Mutating a minibinder against a mite glutathione peroxidase

The target is a glutathione peroxidase from Astigmata, a group of mites. The site considered here consists mostly of loops, and the binder is a helical protein of 65 residues.

Target sequence: MSEVENNTVTPNTAGDEKLEKKECEQQQDTTNGSQEITNGDSFKPEDYKSLYDFTVKDIDGNEVSLSKYEGKVVLVVNVASNCGFTKSNYQQLNELFDKYESRGFRVAAFPCNQFAGQEPGCDADIKEFAKKNNVKFDMYSKIDVNGSNAHPLYRWLKLKQRGIFGTQAIKWNFTKFLINKEGQPIKRYSPTTSPNSIESEFKSMLDPEKPSDDQPKPTSE

Starting binder: DDEAERVRRIAFAAYEEESEDLSPRNRRRLRRAVERLLRRWLRGEITLDELERQFFRTIFEFKSQ

Structure prediction before any mutation:
């Protein structure tokens, strides 16, 4: 009988469950996540030159500057836990991240509940789901991507890269934006475009498999 | 008009790309579904946003057999 294992694991007691429950209730009260612009009327797209000008909240509620992606190729994706696309997208995004992280590939995932309510949980629930799916890429706090409360990042992305018929609105879960090493969105992919099908478009943009021996750019004027 | 021709051209370019892995029969069926969506939009029954959304749903349905 091997019932002695750490199924009852950490002696860290009831606090963890209560703490996550309270954090979850706070997130539900602020369903729009971290918005810089209230009421949406102060957004000016000319104030943002690149991805690096944005600050967002990560899945733990910490403010994060997206300048952390400087020099990286980034796939920005709106996600949801309860979508028919979820398992295949998370699996493929994990595989691409594992394969290309060392060459400067990153994934920035933004949960969103605006498509059929398929992300109803709070950030703690979303983090737990991501953990169960072995998500290794960056998860951010849940946001709106459409409407007057859309996060400034998504208002900017939609302006820079339109859907296939020229409209701005995000149409469903798992819409993808490819961001080059200068922080510019260069392409938008539909929800039905699998992450693996994008591989051929970003692979040539990545760092070489070995460190470059080139001298640093800031030598002189 | 010029917009209708442009939207149709884009829709069928996307259809060609997305249908490459479908059987010839299912490619033809998806094509007809795309044509029905375009006609609904041209008649004003759905908006351009709704056309784009239903276009993706239709492709998903055909690819997730």
């Amino acid at each position: 009988m091997s019932e002695v294992e750490n199924n009852t694991v950490t002696p860290n007691t009831a606090g963890d469950e209560k703490l996550e429950k309270k954090e979850c209730e706070q997130q539900q009260d602020t369903t729009n996540g971290s918005q810089e612009i209230t009421n949406g009327d102060s957004f000016k797209p000319e104030d943002y030159k690149s991805l690096y000008d944005f600050t967002v909240k990560d899945i733990d509620g910490n403010e994060v500057s997206l300048s952390k992606y400087e020099g990286k190729v980034v796939l920005v994706v709106n996600v949801a836990s309860n979508c028919g696309f979820t398992k295949s997208n998370y699996q493929q995004l994990n595989e691409l991240f594992d394969k290309y992280e060392s060459r400067g590939f990153r994934v920035a995932a933004f949960p969103c509940n605006q498509f059929a309510g398929q992300e109803p949980g709070c950030d703690a629930d979303i983090k737990e789901f991501a953990k169960k799916n072995n998500v290794k890429f960056d998860m951010y706090s849940k946001i709106d991507v459409n409407g007057s409360n859309a996060h400034p990042l998504y208002r900017w992305l939609k302006l820079k890269q339109r859907g296939i018929f020229g409209t701005q609105a995000i149409k469903w879960n798992f819409t993808k934006f490819l961001i080059n090493k200068e922080g510019q969105p260069i392409k938008r992919y539909s929800p039905t475009t699998s992450p693996n099908s994008i591989e051929s478009e970003f692979k040539s943009m990545l760092d070489p498999e070995k460190p470059s021996d080139d001298q640093p750019k800031p030598t002189s004027e | 008009d010029d917009e209708a021709e442009r939207v149709r051209r884009i829709a069928f370019a996307a259809y060609e790309e997305e249908s490459e892995d479908l059987s010839p029969r299912n490619r033809r069926r998806l094509r007809r579904a795309v044509e029905r969506l375009l006609r609904r939009w041209l008649r004003g029954e759905i908006t351009l946003d709704e056309l784009e959304r239903q276009f993706f749903r239709t492709i998903f349905e055909f690819k997730s057999q």

All structures and binding outcomes here are computational estimates, and none has been measured. Each step mutates the current lead, the best binder so far, which is initially the starting design. Mutations always refer to binder residues.

What happens when E52F and R57M replace two charged residues in helix 3 with hydrophobic ones? Predicted binding is weaker, and the pair is dropped. Neither this variant nor the starting design can be placed reliably on the target, so contacts cannot explain the difference.

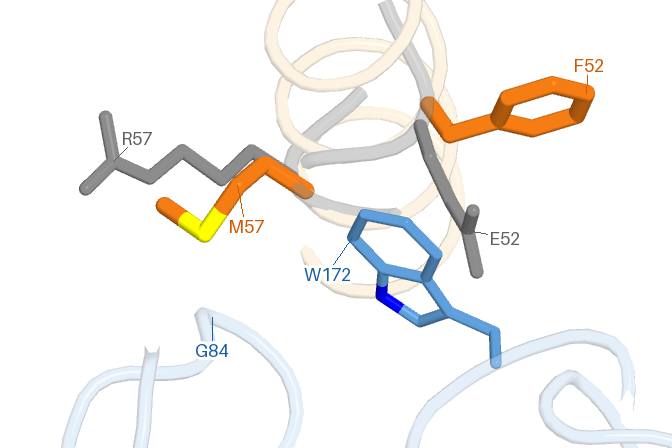
E52F and R57M near target Gly84 and Trp172, with the old binder overlaid on the new pose, old side chains gray, new ones orange and target residues blue. In every panel, a dashed line is a polar contact in that particular model; a bond that most other predictions lack is treated as absent in the text.

How does the binder fare with A11R in helix 1 and E52Q in helix 3? The result is a predicted loss. Position 11 gains bulk and positive charge, while position 52 keeps its shape but loses its negative charge. The binding geometry remains uncertain.

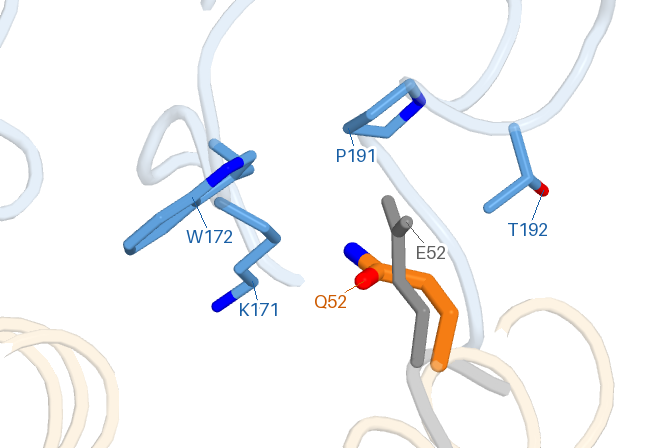
E52Q near target Lys171, Trp172, Pro191 and Thr192, with the binders overlaid.

What follows from shrinking two helix 3 side chains through L51G and F55V? This is predicted to be deleterious. No dependable contacts are available, though lost hydrophobic surface and glycine's flexibility could unsettle the helix.

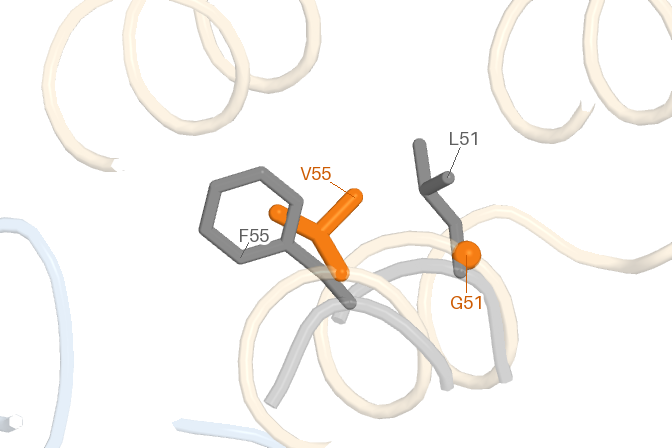
L51G and F55V, with the old binder laid onto the new pose.

What about L51V and F56Y, in the same helix? The pair is predicted to be neutral and is not kept. Valine remains hydrophobic and tyrosine remains aromatic, which may explain the tolerance, although the binder's placement is unresolved.

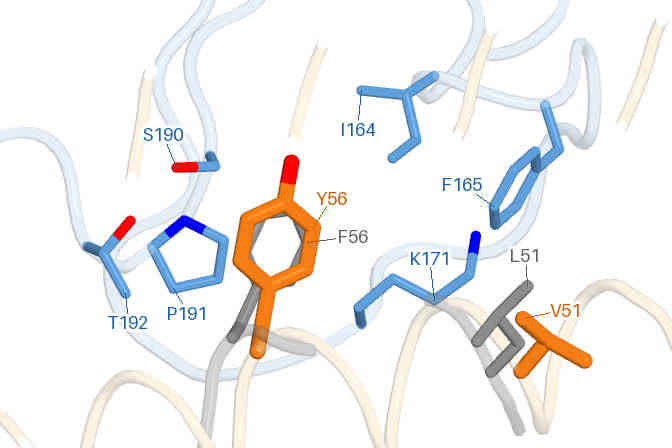
L51V and F56Y near target Ile164, Phe165, Lys171 and Ser190.

How do L48W and L51Q, replacing two helix 3 leucines, compare with the current lead? Predicted binding weakens. One side chain becomes a bulky aromatic and the other a polar amide, but no trustworthy pose shows which matters.

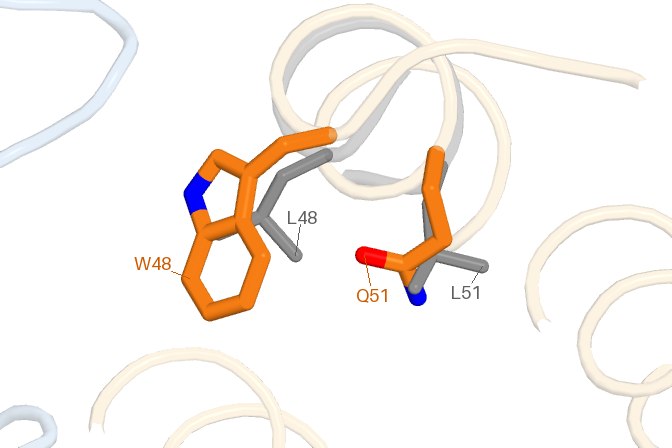
L48W and L51Q, with the binders superimposed.

What comes of adding hydrophobic surface with A11F in helix 1 and D49L in helix 3? A predicted loss follows. Enlarging the alanine and removing the acid leave the binder without a well-defined position on the target.

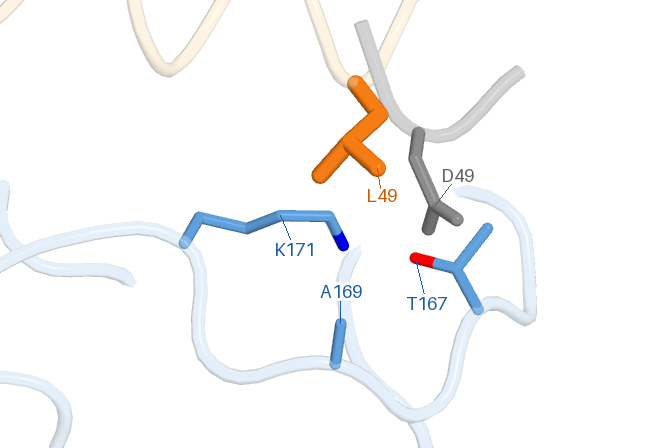
D49L near target Thr167, Ala169 and Lys171.

And if V7W in helix 1 accompanies D49Q? The combination is predicted to be deleterious. Position 49 stays polar while losing its charge, and position 7 gains a large ring. The modelled complex is too uncertain to assign a cause.

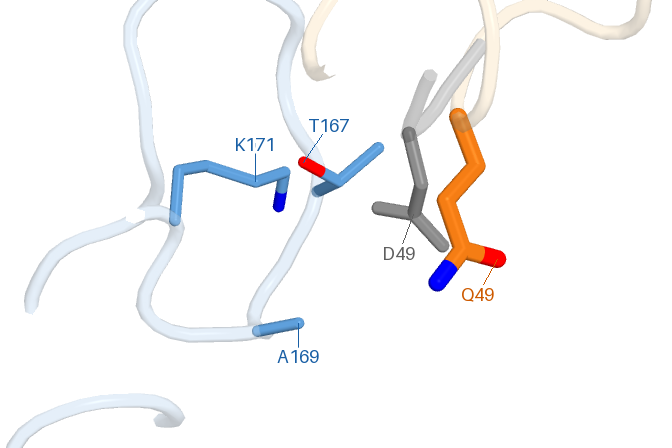
D49Q beside target Thr167, Ala169 and Lys171.

What do R6P in helix 1 and L51K in helix 3 do? They weaken predicted binding. Proline tends to disrupt helices and lysine puts a charge where leucine was, both plausible costs, though there are no reliable contacts to consult.

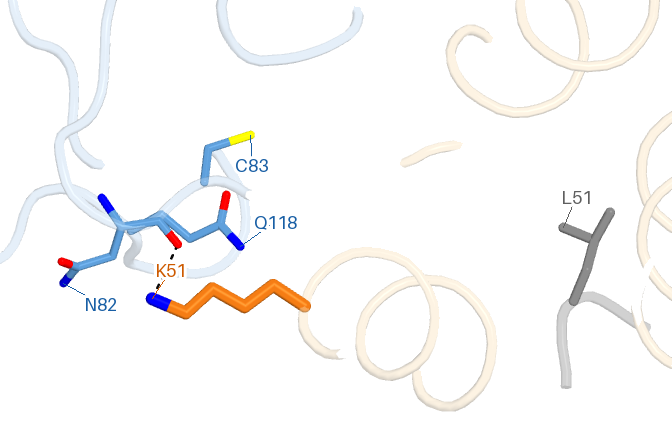
L51K near target Asn82, Cys83 and Gln118, with the binders overlaid.

How does helix 3 respond to E52R and R57S? The outcome is a predicted loss. The charge at position 52 reverses and position 57 becomes small and neutral, with no convincing bound arrangement emerging.

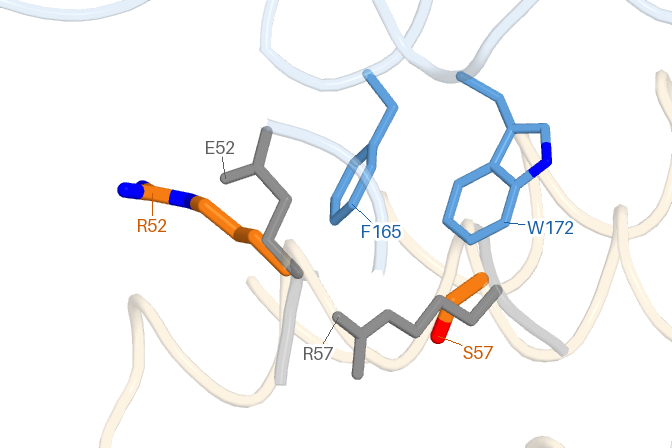
E52R and R57S near target Phe165 and Trp172, with the binders superimposed.

What if E52R is paired instead with A14Q, a longer, polar side chain in helix 1? Predicted binding is again weaker. The shared charge reversal is a reasonable suspect, but it is never tested alone and the pose stays doubtful.

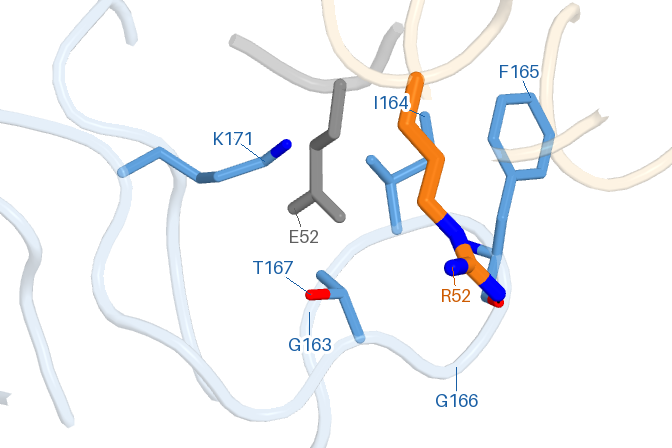
E52R beside target Gly163 through Thr167 and Lys171.

Where do L51F and I59L in helix 3 leave the design? Predicted binding is about the same, and placement is still unclear. Position 51 seems to prefer hydrophobic residues, since pairs containing valine or phenylalanine hold level while those containing glycine, glutamine or lysine fall behind.

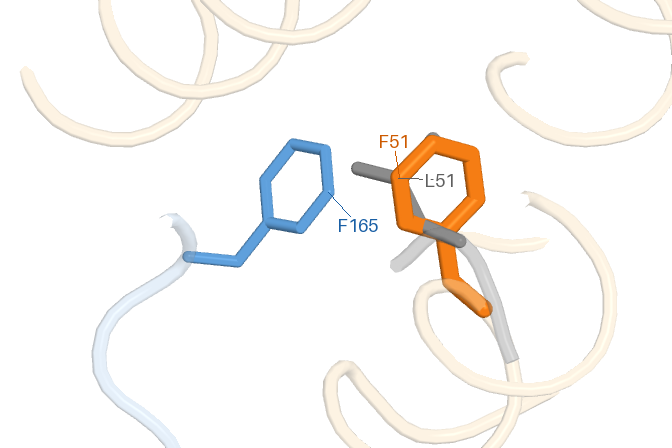
L51F beside target Phe165.

What is the effect of V7I in helix 1 together with I59L? It is predicted to be neutral, so the starting design remains the current lead. This variant does adopt a credible pose, with Ile7 against target Phe165 and Leu59 against target Thr192. Both mutations conserve aliphatic character, which may be why the outcome changes little.

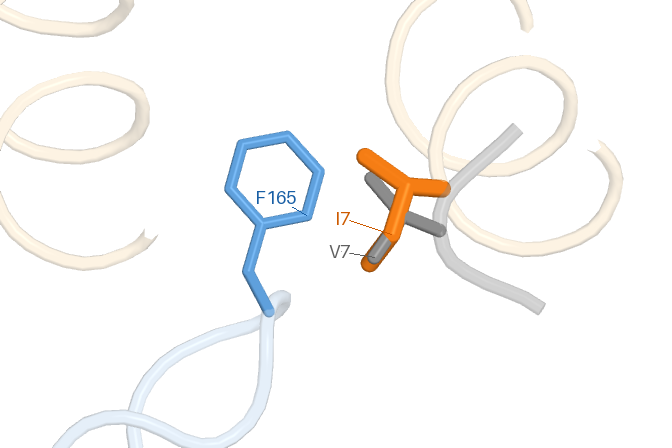
V7I beside target Phe165.

How do the neighboring helix 1 mutations R6V and V7L fare? They bring a predicted loss, with no dependable contacts to explain it. Both pairs that remove Arg6 do worse, suggesting that the arginine is useful, though its partner mutations could be responsible.

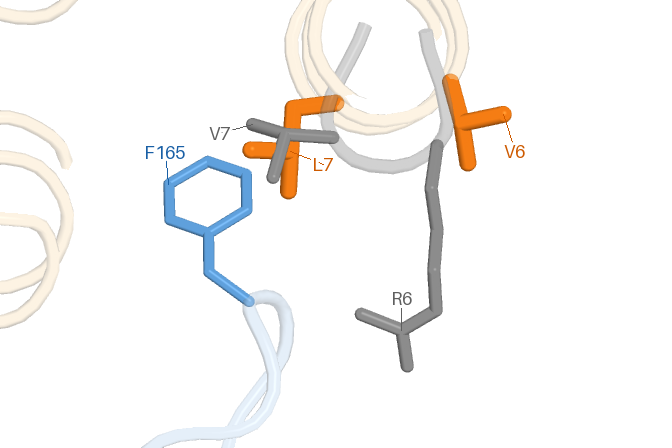
R6V and V7L near target Phe165.

What happens with R57M and F60L, toward the end of helix 3? Predicted binding is stronger, and this design becomes the current lead. Where the starting design has no settled placement, Met57 now rests against target Trp172, and Leu60 meets target Phe85, Pro191 and Thr192. Flexible methionine and branched leucine plausibly suit this largely nonpolar patch of rings. Neither earns sole credit, and R57M also appears in the earlier predicted loss with E52F.

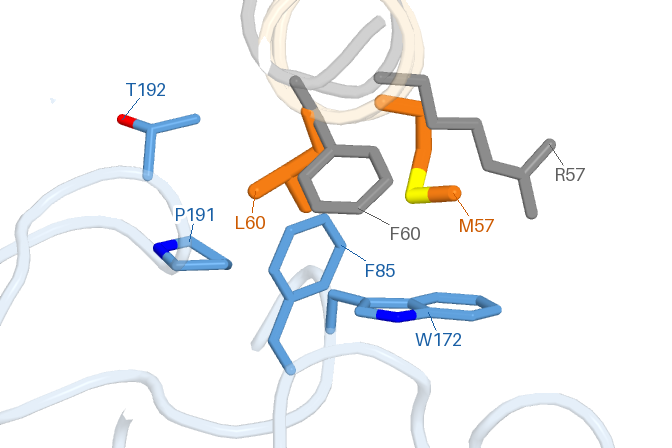
R57M and F60L with target Phe85, Trp172, Pro191 and Thr192.

With those mutations carried forward, what do L48F and E52K in helix 3 do? They cause a large predicted loss and are discarded. In the current lead, Leu48 lies against target Phe165 and Thr167. Binder Glu52 hydrogen-bonds to the target's Ile164 backbone and to Thr167, and forms a salt bridge with Lys171. A lysine cannot accept those hydrogen bonds and would probably repel Lys171, while phenylalanine may crowd the loop. The variant no longer has a reliable pose.

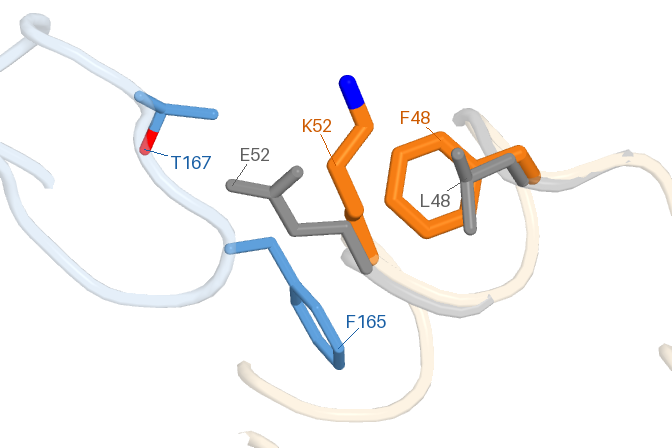
L48F and E52K near target Phe165 and Thr167, with the binders overlaid.

What results from E18H in helix 1 and F56L in helix 3? The predicted gain is large, and both join the current lead. His18 touches and hydrogen-bonds to target Thr192, just as Glu18 does. Leu56 keeps the phenylalanine's contacts with target Ile164 and Ser190, but trades Pro191 and Thr192 for Lys171. Elsewhere, binder Glu52 gains a hydrogen bond to the target's Thr167 backbone, binder Phe55 reaches target Phe165, and binder Asp49 loses a packing contact with Lys171. The smaller leucine may let helix 3 settle more snugly against the loop, although its effect cannot be separated from that of histidine.

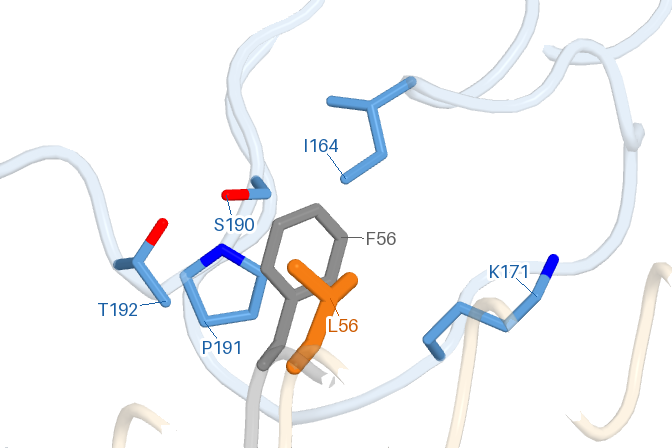
F56L among target Ile164, Lys171, Ser190, Pro191 and Thr192.

How does this design take A11L in helix 1 and E52R in helix 3? Predicted binding is far weaker, so neither is kept, and the placement becomes uncertain. In the current lead, Ala11 touches target Phe165, where leucine may not fit. Arginine forfeits the Glu52 salt bridge to target Lys171 and probably its hydrogen bonds to the backbone of Ile164, Phe165 and Thr167.

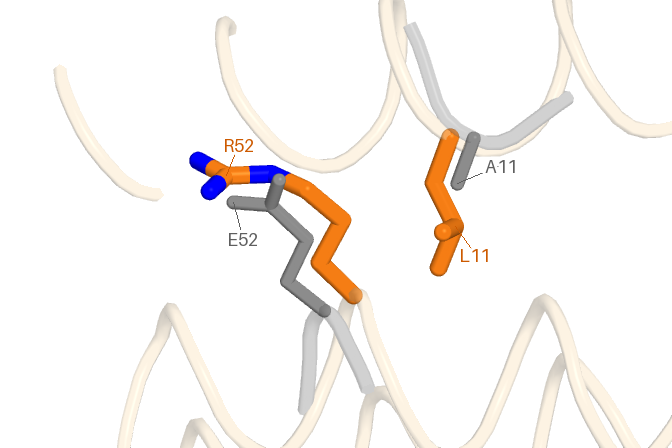
A11L and E52R, with the old binder laid onto the new pose.

What about L22M in a binder loop and S64Q at the end of helix 3? The pair is predicted to be neutral, and the current lead stands. Neither residue at position 22 makes lasting contact with the target. Gln64 leans on target Phe85, which serine only grazes, while binder Glu52 gains packing against Thr167 but loses its salt bridge to Lys171. These changes may offset each other.

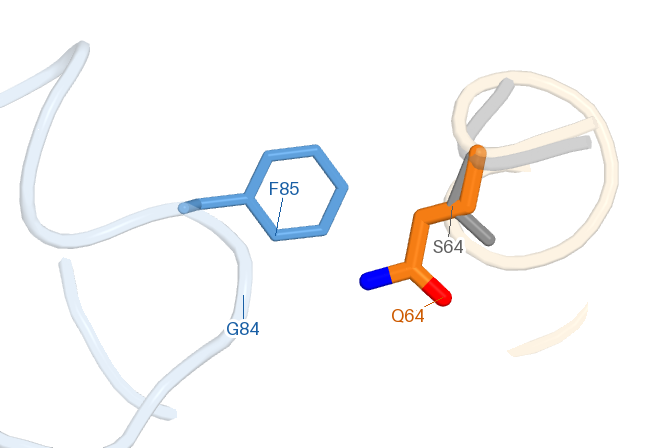
S64Q near target Gly84 and Phe85.

The best design overall carries E18H, F56L, R57M and F60L, and its predicted binding is far stronger than that of the starting design, with a confidently modelled interface.

Final binder: DDEAERVRRIAFAAYEEHSEDLSPRNRRRLRRAVERLLRRWLRGEITLDELERQFLMTILEFKSQ

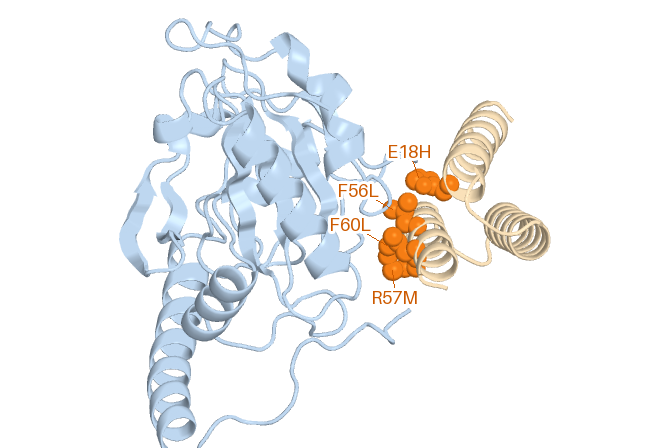
The whole final complex, with the target pale blue, the binder pale orange and side chains that differ from the start as orange spheres.

The predictions favor a binder that surrounds target Phe165 with nonpolar side chains, here Val7, Ile10, Ala11, Leu48, Leu51 and Phe55, while binder Arg6 hydrogen-bonds to its backbone. Alongside, they favor acids at binder positions 49 and 52, both pairing with target Lys171, with Glu52 also gripping the loop backbone. Farther along helix 3, they favor medium-sized hydrophobic residues: Leu56 against target Ile164, Met57 against Trp172, Ile59 against Thr192, and Leu60 among Phe85, Trp172 and Pro191. Binder position 18 supplies a hydrogen-bonding partner for target Thr192.

Because every step pairs two mutations, preferences at single positions remain inferences. With that caution, the predictions tolerate hydrophobic swaps at binder positions 51 and 59, but argue against enlarging Ala11, removing Arg6 or Asp49, putting glycine or a polar residue at position 51 and, most consistently, replacing Glu52.